A phenylalanine sits on the last strand of ThiS, a sulfur carrier protein from Shewanella, just ahead of a tail of small residues. This side chain, the tail and a nearby helical arginine marked out the site for an antibody Fv. Every structure and outcome here was predicted by a model, and none was measured.

Target sequence: MIQITINQQLENINTNVVLTELLDNKGISHNSVALVVNQRIIPRSQWHEYVCQPNDNIEFFSAVAGG

Starting Fv: VH: EVKLQESGGGLVQPGGSLKLSCATSGFTFSYYWMYWVRQTPEKRLEWVAYIDEDGSSKYYPDTVKGRFTISRDNAKNTLYLQMSRLKSEDTAMYYCARLGIGLALDYWGQGTTVTVSS VL: DIVLTQSPSSLSASLGDTITITCHASQNINTRLSWYQQKPGNIPKLLIYKASTLETGVPSRFSGSGSGTGFTLTISSLQPEDIATYYCQQSESGPLTFGGGTKLEIK

Predicted structure:
């Protein structure tokens, strides 16, 4: 387990979780969000290779209401 | 230096068409969602369209849906807005803008004016 | 859509004053609120994001606060270059929406 922040809320997740898996676990459509990690834009094309790290600060904008 | 420059505005009759362009430089364009935002003569800011990194997802308010098409050419670092069946209510300054790190529109172009008048 | 209501719609103040502008969101937006400054004849410029974080190059006399549904932009020691219209904008959920603006004039 590692601790990260998603949209200003602390969460514990397994080690070796990539951004695509994180979004899948939250039920978020990949082409409905823009995503920032540690004050950097991470484009969707790189989400399958970005492994979440301890203390990552993840923020996303959802294109559809009810996120 | 991040730069955004709109072009293609002008005077057009109701029912007419225009295609706006936004040339970008100074950043990796293909990483960013992009917006078209317009400012009415009453100074209200209204979103007009937005598009994801590769153009696979495009979004419009009901007021322009079916009349406006946002697109991007990542090889040319250029954002587009095709406007058709223009109405007097579409008269505005049209800005392109980048969705940045704070999930805010951190860079805006200089704008291009569209005037729809008979 | 999330509605942002700015108050006041216009404001007149003296040089050196401290003023506040408010933005009310129709639902909880956590801290996902940004403030923009648009000087007469100029384009909008990002001042503050995440409710209280100043964009690079913004003078420290600007500050933002709030969370949930109530947000405030404070400008202290008003300068002549602060003549502008100020807009709030939310990014909690799509679509991004703007407040109606607050026009600041300096006497």
């Amino acid at each position: 387990m590692i601790q990260i922040t998603i949209n200003q809320q602390l969460e514990n997740i397994n080690t070796n979780v990539v951004l695509t898996e994180l979004l899948d676990n939250k039920g978020i459509s990949h082409n409905s969000v823009a995503l920032v990690v540690n004050q950097r834009i991470i484009p969707r094309s790189q989400w399958h290779e970005y492994v979440c790290q301890p203390n990552d600060n993840i923020e996303f904008f959802s294109a559809v209401a009810g996120g | 230096e991040v730069k955004l420059q709109e072009s293609g505005g002008g005077l057009v009759q109701p029912g007419g068409s225009l295609k706006l362009s936004c040339a970008t430089s100074g950043f990796t364009f293909s990483y960013y969602w992009m917006y078209w935002v317009r400012q009415t003569p009453e100074k209200r800011l209204e979103w007009v369209a937005y598009i994801d990194e590769d153009g696979s997802s495009k979004y419009y308010p009901d007021t322009v849906k079916g009349r406006f098409t946002i697109s991007r050419d990542n090889a040319k670092n250029t954002l587009y807005l095709q406007m058709s069946r223009l109405k007097s209510e579409d008269t505005a300054m049209y800005y392109c803008a980048r969705l940045g790190i704070g999930l805010a529109l951190d860079y805006w172009g200089q704008g291009t004016t569209v005037t729809v008048s008979s | 859509d999330i509605v942002l209501t700015q108050s006041p719609s216009s404001l007149s103040a003296s040089l050196g004053d401290t003023i506040t502008i408010t933005c009310h969101a129709s639902q909880n937006i956590n801290t996902r609120l940004s403030w923009y400054q648009q000087k007469p004849g100029n384009i909008p410029k990002l001042l503050i994001y995440k409710a209280s974080t100043l964009e690079t190059g913004v003078p420290s006399r600007f500050s933002g606060s709030g969370s949930g549904t109530g947000f405030t932009l404070t400008i202290s020691s008003l300068q002549p270059e602060d003549i502008a219209t100020y807009y709030c904008q939310q990014s909690e959920s799509g679509p991004l929406t703007f407040g109606g603006g607050t026009k600041l004039e300096i006497k």

Binder residues carry H: or L: for the heavy or light chain, numbered sequentially along each, and target residues have no prefix. At the start, H:Leu103 and L:Leu96 lay against that phenylalanine, Phe61. H:Trp33, H:Tyr50 and H:Tyr59 gathered around Ala63 in the tail, while the acidic H:Asp52, H:Glu53 and H:Asp54 formed salt bridges with Arg44.

## H:S57W and H:K58I

The first mutant combined H:S57W and H:K58I in CDR-H2 and was a better predicted binder. H:Ser57 had hydrogen-bonded to the backbone of Asn31, whereas the tryptophan spread across Ser32, Val33 and Ala63. H:Trp33 traded Ser32 and Val33 for Ile41 and Phe61. Position 58 made no lasting contact either way, so burial of the indole seemed the likelier cause, although the replacements were not separated. Both were carried forward.

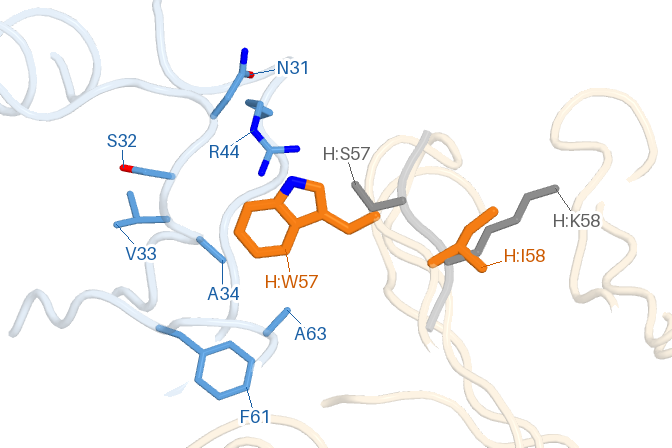
H:S57W and H:K58I near Asn31, Ser32, Val33 and Ala63, with the old binder laid onto the new pose, old side chains gray, new ones orange and target residues blue. Throughout, dashed lines are the polar contacts of just the one model drawn; the description keeps to bonds found in a majority of the models.

## H:E53M and H:L99V

With H:E53M and H:L99V, predicted binding was sharply reduced. H:Glu53 had rested on Pro43 and held Arg44 by both side chain and backbone, while H:Leu99 in CDR-H3 only grazed Ile41. The mutant could not be placed reliably. Methionine cannot form the salt bridge, a plausible cost, but the valine may have contributed.

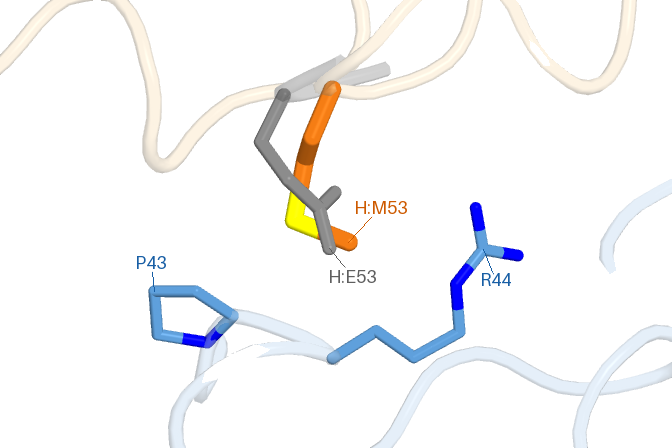
H:E53M beside Pro43 and Arg44.

## H:G100W and L:E92Y

H:G100W and L:E92Y, one in each CDR3, made the Fv far less likely to bind, by the model. The original residues had only brushed Gln39 and Phe61, respectively. No dependable complex emerged, so crowding by the large rings, or loss of glycine's backbone freedom, remained conjecture.

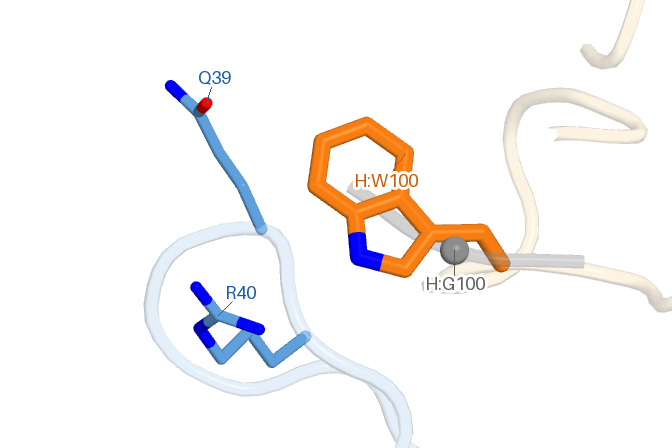
H:G100W near Gln39 and Arg40.

## H:Y50F and H:Y59N

The CDR-H2 pair H:Y50F and H:Y59N gave a much poorer predicted binder. Without its hydroxyl, position 50 lost the hydrogen bond to the Ala63 backbone, and its packing there went too. Asparagine at 59 merely skimmed Ala65 and Gly66, where tyrosine had covered Ala63 and Val64. The backbone bond from L:Gly94 to Ser62 also disappeared, suggesting a generally looser hold on the tail.

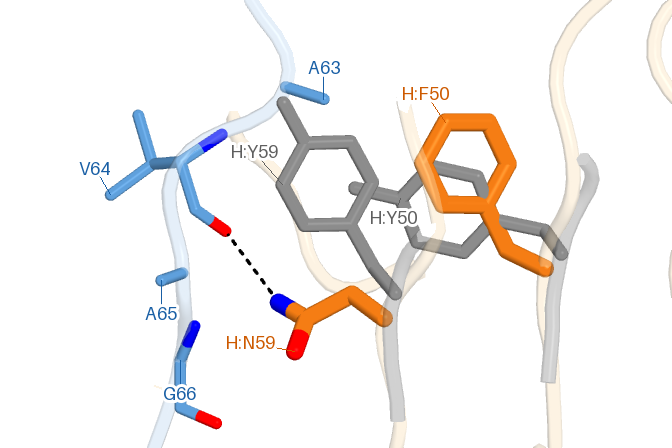
H:Y50F and H:Y59N alongside Ala63, Val64, Ala65 and Gly66.

## H:G100P

On its own, H:G100P greatly reduced predicted binding. The glycine had scarcely reached Gln39, yet the mutant had no convincing pose. So faint a contact hardly explained the result; more probably, proline restricted a backbone conformation that CDR-H3 needed.

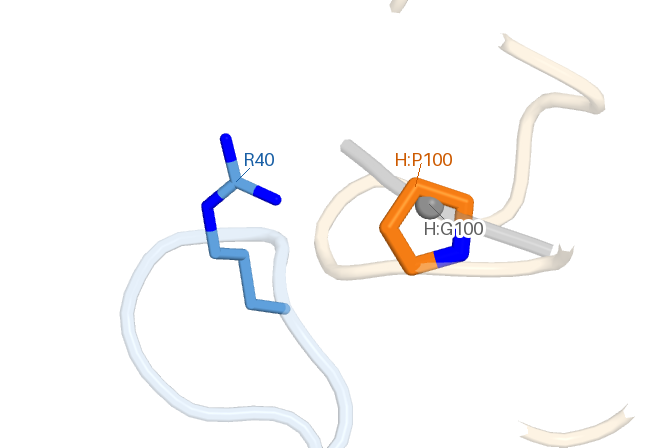
H:G100P near Arg40, with the mutant laid onto the earlier pose.

## H:L103V

H:L103V produced a poorer predicted binder than the running best. This CDR-H3 leucine had spanned Val36, Ile41 and Phe61, but valine kept only Val36. H:Leu99 picked up Ile41, apparently without making up the difference. The hydrophobic patch seemed to call for leucine's extra reach.

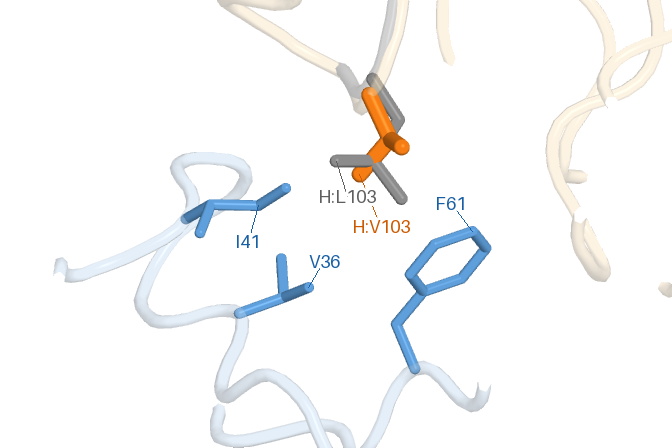
H:L103V with Val36, Ile41 and Phe61.

## H:E53D and H:W57S

The mutant carrying H:E53D and H:W57S was, by the model, much less likely to bind. It shortened the acid that held Arg44 and removed the indole from Ser32, Val33 and Ala63. Aspartate keeps the charge but may not reach as well. With no trustworthy structure, either replacement could have been responsible.

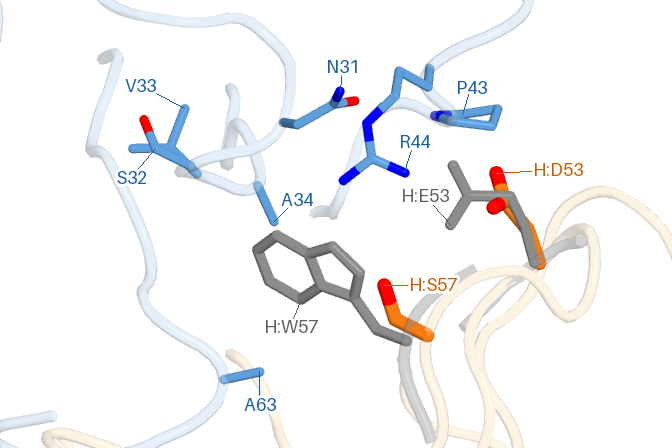
H:E53D and H:W57S superposed on the earlier pose, near Ser32, Val33, Pro43, Arg44 and Ala63.

## H:Y31V and H:L103Y

After H:Y31V and H:L103Y, predicted binding was severely reduced, and the Fv's placement was uncertain. H:Tyr31 in CDR-H1 had leaned on Pro43 and hydrogen-bonded to Gln46, a bond a valine side chain cannot make. Tyrosine at 103 may also have been too large or polar for leucine's place against Val36, Ile41 and Phe61.

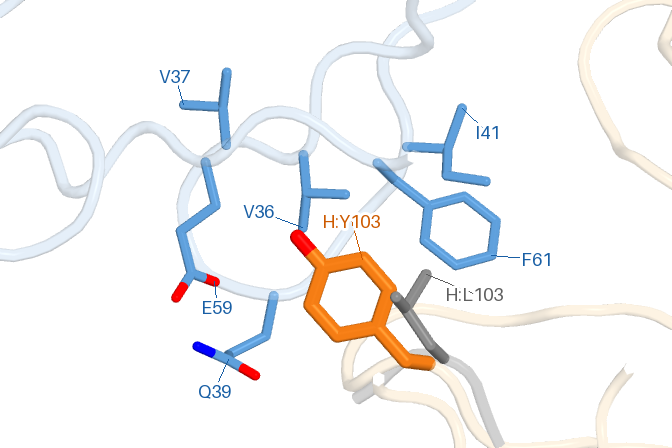
H:L103Y overlaid on the earlier pose, beside Val36, Ile41, Glu59 and Phe61.

## H:Y31D and H:W33F

The CDR-H1 pair H:Y31D and H:W33F improved predicted binding. Aspartate retained the Pro43 contact and the Gln46 hydrogen bond, so neither required a ring. Phenylalanine stayed on Ala34, Ile41 and Phe61 but left Ala63. H:Trp57 extended to Ala34 and Ser62, and H:Leu99 reached Phe61, although some light-chain contacts with Glu59 and Ala65 lapsed. Perhaps the smaller ring let its neighbours settle closer. The pair entered the running best together.

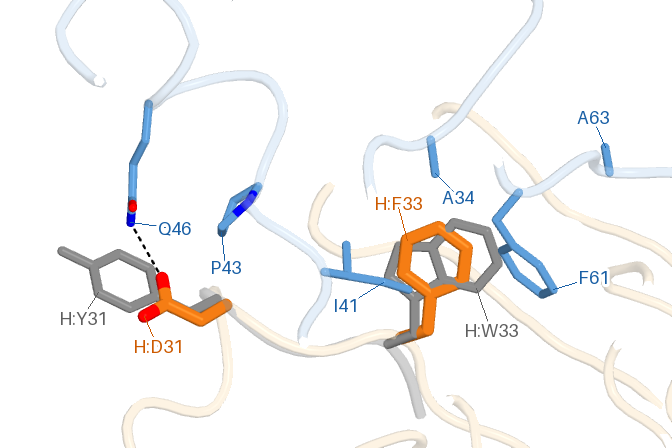
H:Y31D and H:W33F with Ala34, Ile41, Pro43, Gln46 and Phe61.

## H:D31G and H:G102V

Combining H:D31G with H:G102V yielded a far poorer predicted binder, with no reliable pose. Glycine at 31 left no side chain for Pro43 or Gln46. H:Gly102 had bonded to Gln39 backbone to backbone, and a branched valine might have distorted that part of CDR-H3. The two effects could not be told apart.

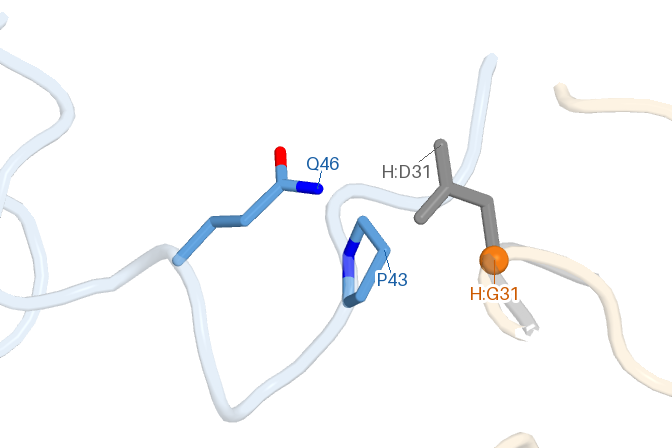
H:D31G laid onto the earlier pose, near Pro43 and Gln46.

## H:Y59F and L:G94S

H:Y59F with L:G94S left the Fv much less likely to bind, according to the model. Phenylalanine still covered Ala63 and Val64 and added Ala65. In CDR-L3, serine touched Ala63 but lacked the glycine's backbone bond to Ser62. L:Arg32 also lost its bond to the Phe60 backbone, and H:Leu99 came off Phe61. Disturbed backbone pairing looked the likelier cause, though the missing tyrosine hydroxyl could not be excluded.

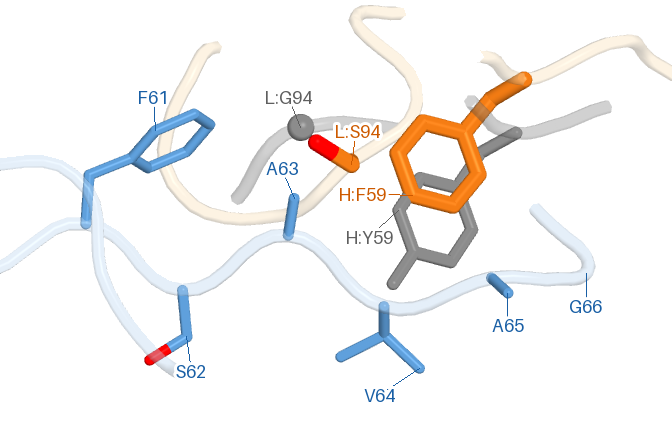
H:Y59F and L:G94S along Ser62, Ala63, Val64 and Ala65.

## H:D31N and L:N30P

H:D31N with L:N30P made the Fv more likely to bind, by the model, and both replacements were kept. Asparagine met Pro43 and Gln46 as aspartate had, and the CDR-L1 proline grazed Gln8 like its predecessor. The contacts therefore did not explain the gain. Removing a charge or stiffening the light-chain loop might have helped.

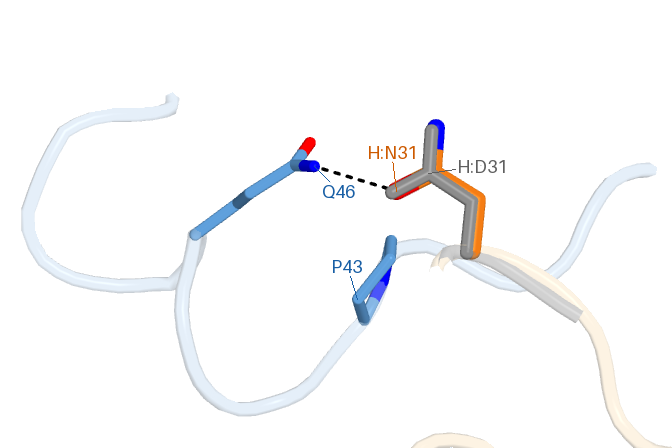
H:D31N beside Pro43 and Gln46.

## L:S91G

The single replacement L:S91G strongly reduced predicted binding. Serine and glycine alike made only glancing contact with Phe61, and the changes lay elsewhere. L:Ser93 lost Ser62 and its bond to the Ala65 backbone, and H:Tyr50 stopped packing against Ala63, though H:Trp57 gained Ser32. The serine may have supported the shape of CDR-L3 against the tail.

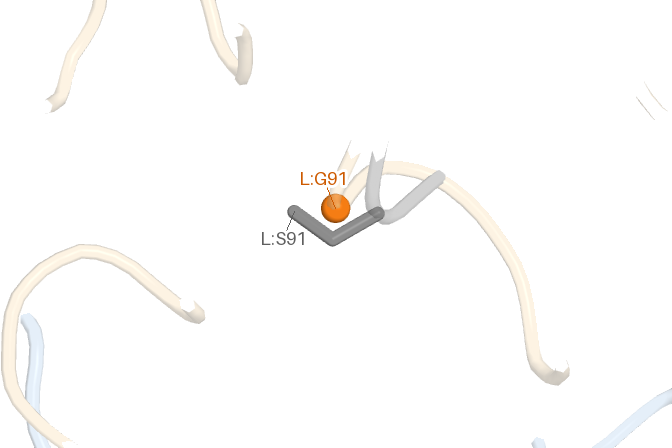
L:S91G, with no target residue close enough to be drawn.

## L:P95I

L:P95I gave a better predicted binder and became the running best. Isoleucine rested on Val64, as proline had. Next door, L:Gly94 gained a backbone hydrogen bond with Ala63, and L:Ser93 moved its packing from Ser62 to Val64 and Ala65. Releasing proline's constraint plausibly let CDR-L3 pair more fully with the tail.

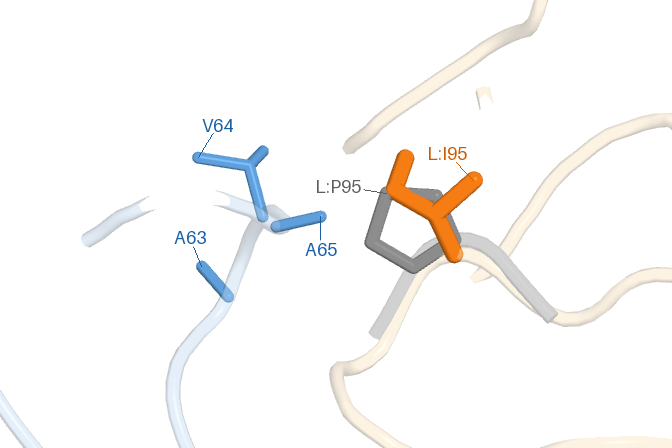
L:P95I next to Ala63, Val64 and Ala65.

## L:P30K and L:S93G

With L:P30K and L:S93G, the Fv was a much poorer predicted binder. Lysine made no lasting contact where proline had brushed Gln8. Glycine gave up the serine's packing and its bond to the Ala65 backbone, only skimming Ser62 and Val64. H:Tyr50 also let go of Ala63, and H:Leu99 of Phe61. This pointed toward position 93 without isolating it.

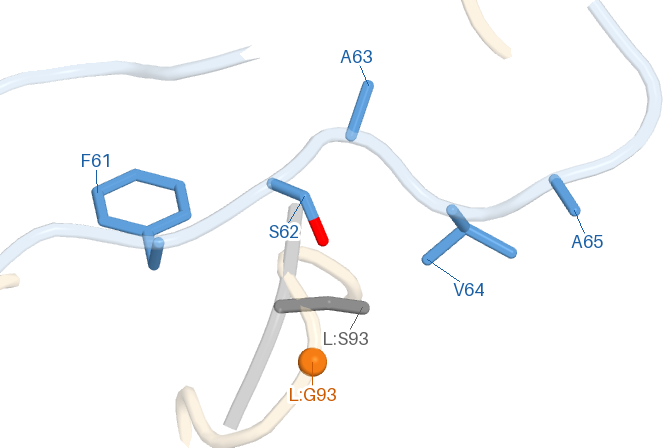
L:S93G near Ser62, Val64 and Ala65.

## H:Y50F and H:G100A

Pairing H:Y50F with H:G100A reduced predicted binding drastically, leaving no credible complex. The first removed the hydroxyl that bonded to the Ala63 backbone. The second added a methyl where glycine had lightly touched Gln39 and Arg40. A lost bond and a strained loop were both reasonable explanations.

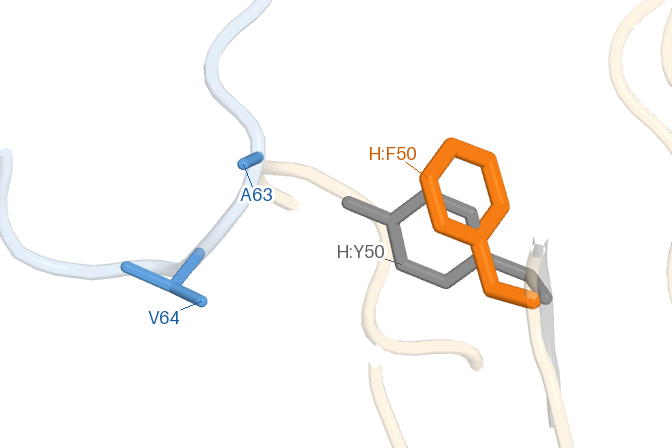
H:Y50F superposed on the earlier pose, with Ala63 and Val64.

## H:Y50F and H:L99E

The mutant with H:Y50F and H:L99E was far less likely to bind, by the model, and its pose was unresolved. Besides removing the same hydroxyl, it put a carboxylate where leucine had lain on Phe61. Burying a charge there would probably be costly, though its share of the loss was unknown.

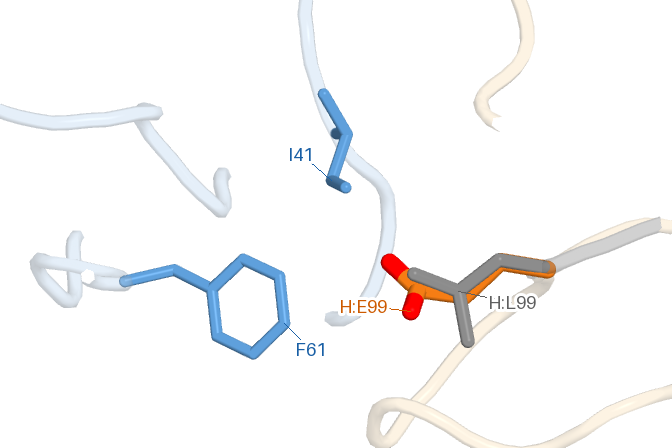
H:L99E overlaid on the earlier pose, near Ile41 and Phe61.

## The resulting design

The best design overall carried H:Y31N, H:W33F, H:S57W, H:K58I, L:N30P and L:P95I. It was a far better predicted binder than the starting Fv, and its interface was modelled with confidence.

Final Fv: VH: EVKLQESGGGLVQPGGSLKLSCATSGFTFSNYFMYWVRQTPEKRLEWVAYIDEDGSWIYYPDTVKGRFTISRDNAKNTLYLQMSRLKSEDTAMYYCARLGIGLALDYWGQGTTVTVSS VL: DIVLTQSPSSLSASLGDTITITCHASQNIPTRLSWYQQKPGNIPKLLIYKASTLETGVPSRFSGSGSGTGFTLTISSLQPEDIATYYCQQSESGILTFGGGTKLEIK

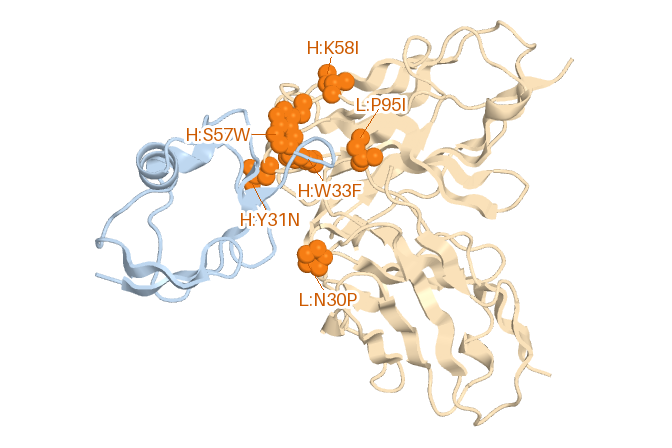
The whole final complex, with the target pale blue, the binder pale orange and side chains that differ from the start as orange spheres.

The predictions favored well-fitted hydrophobic side chains over Val36, Ile41 and Phe61, supplied by H:Phe33, H:Leu99 and H:Leu103. Along the tail, they favored the aromatic H:Trp57 and H:Tyr59, a hydroxyl on H:Tyr50 for the Ala63 backbone, and a CDR-L3 that paired with the target backbone through L:Ser93 and L:Gly94, with L:Ile95 on Val64. At the helix, the preferred designs kept H:Asp52 and H:Glu53 against Arg44, and a hydrogen-bonding side chain, finally H:Asn31, facing Gln46.

The clearest things to avoid, each tested alone, were proline in place of H:Gly100, valine for H:Leu103 and glycine for L:Ser91. Paired replacements argued less directly against enlarging the glycines of either CDR3, altering the acid at H:Glu53, removing hydroxyls near the tail, or bringing charge or polar bulk against Phe61.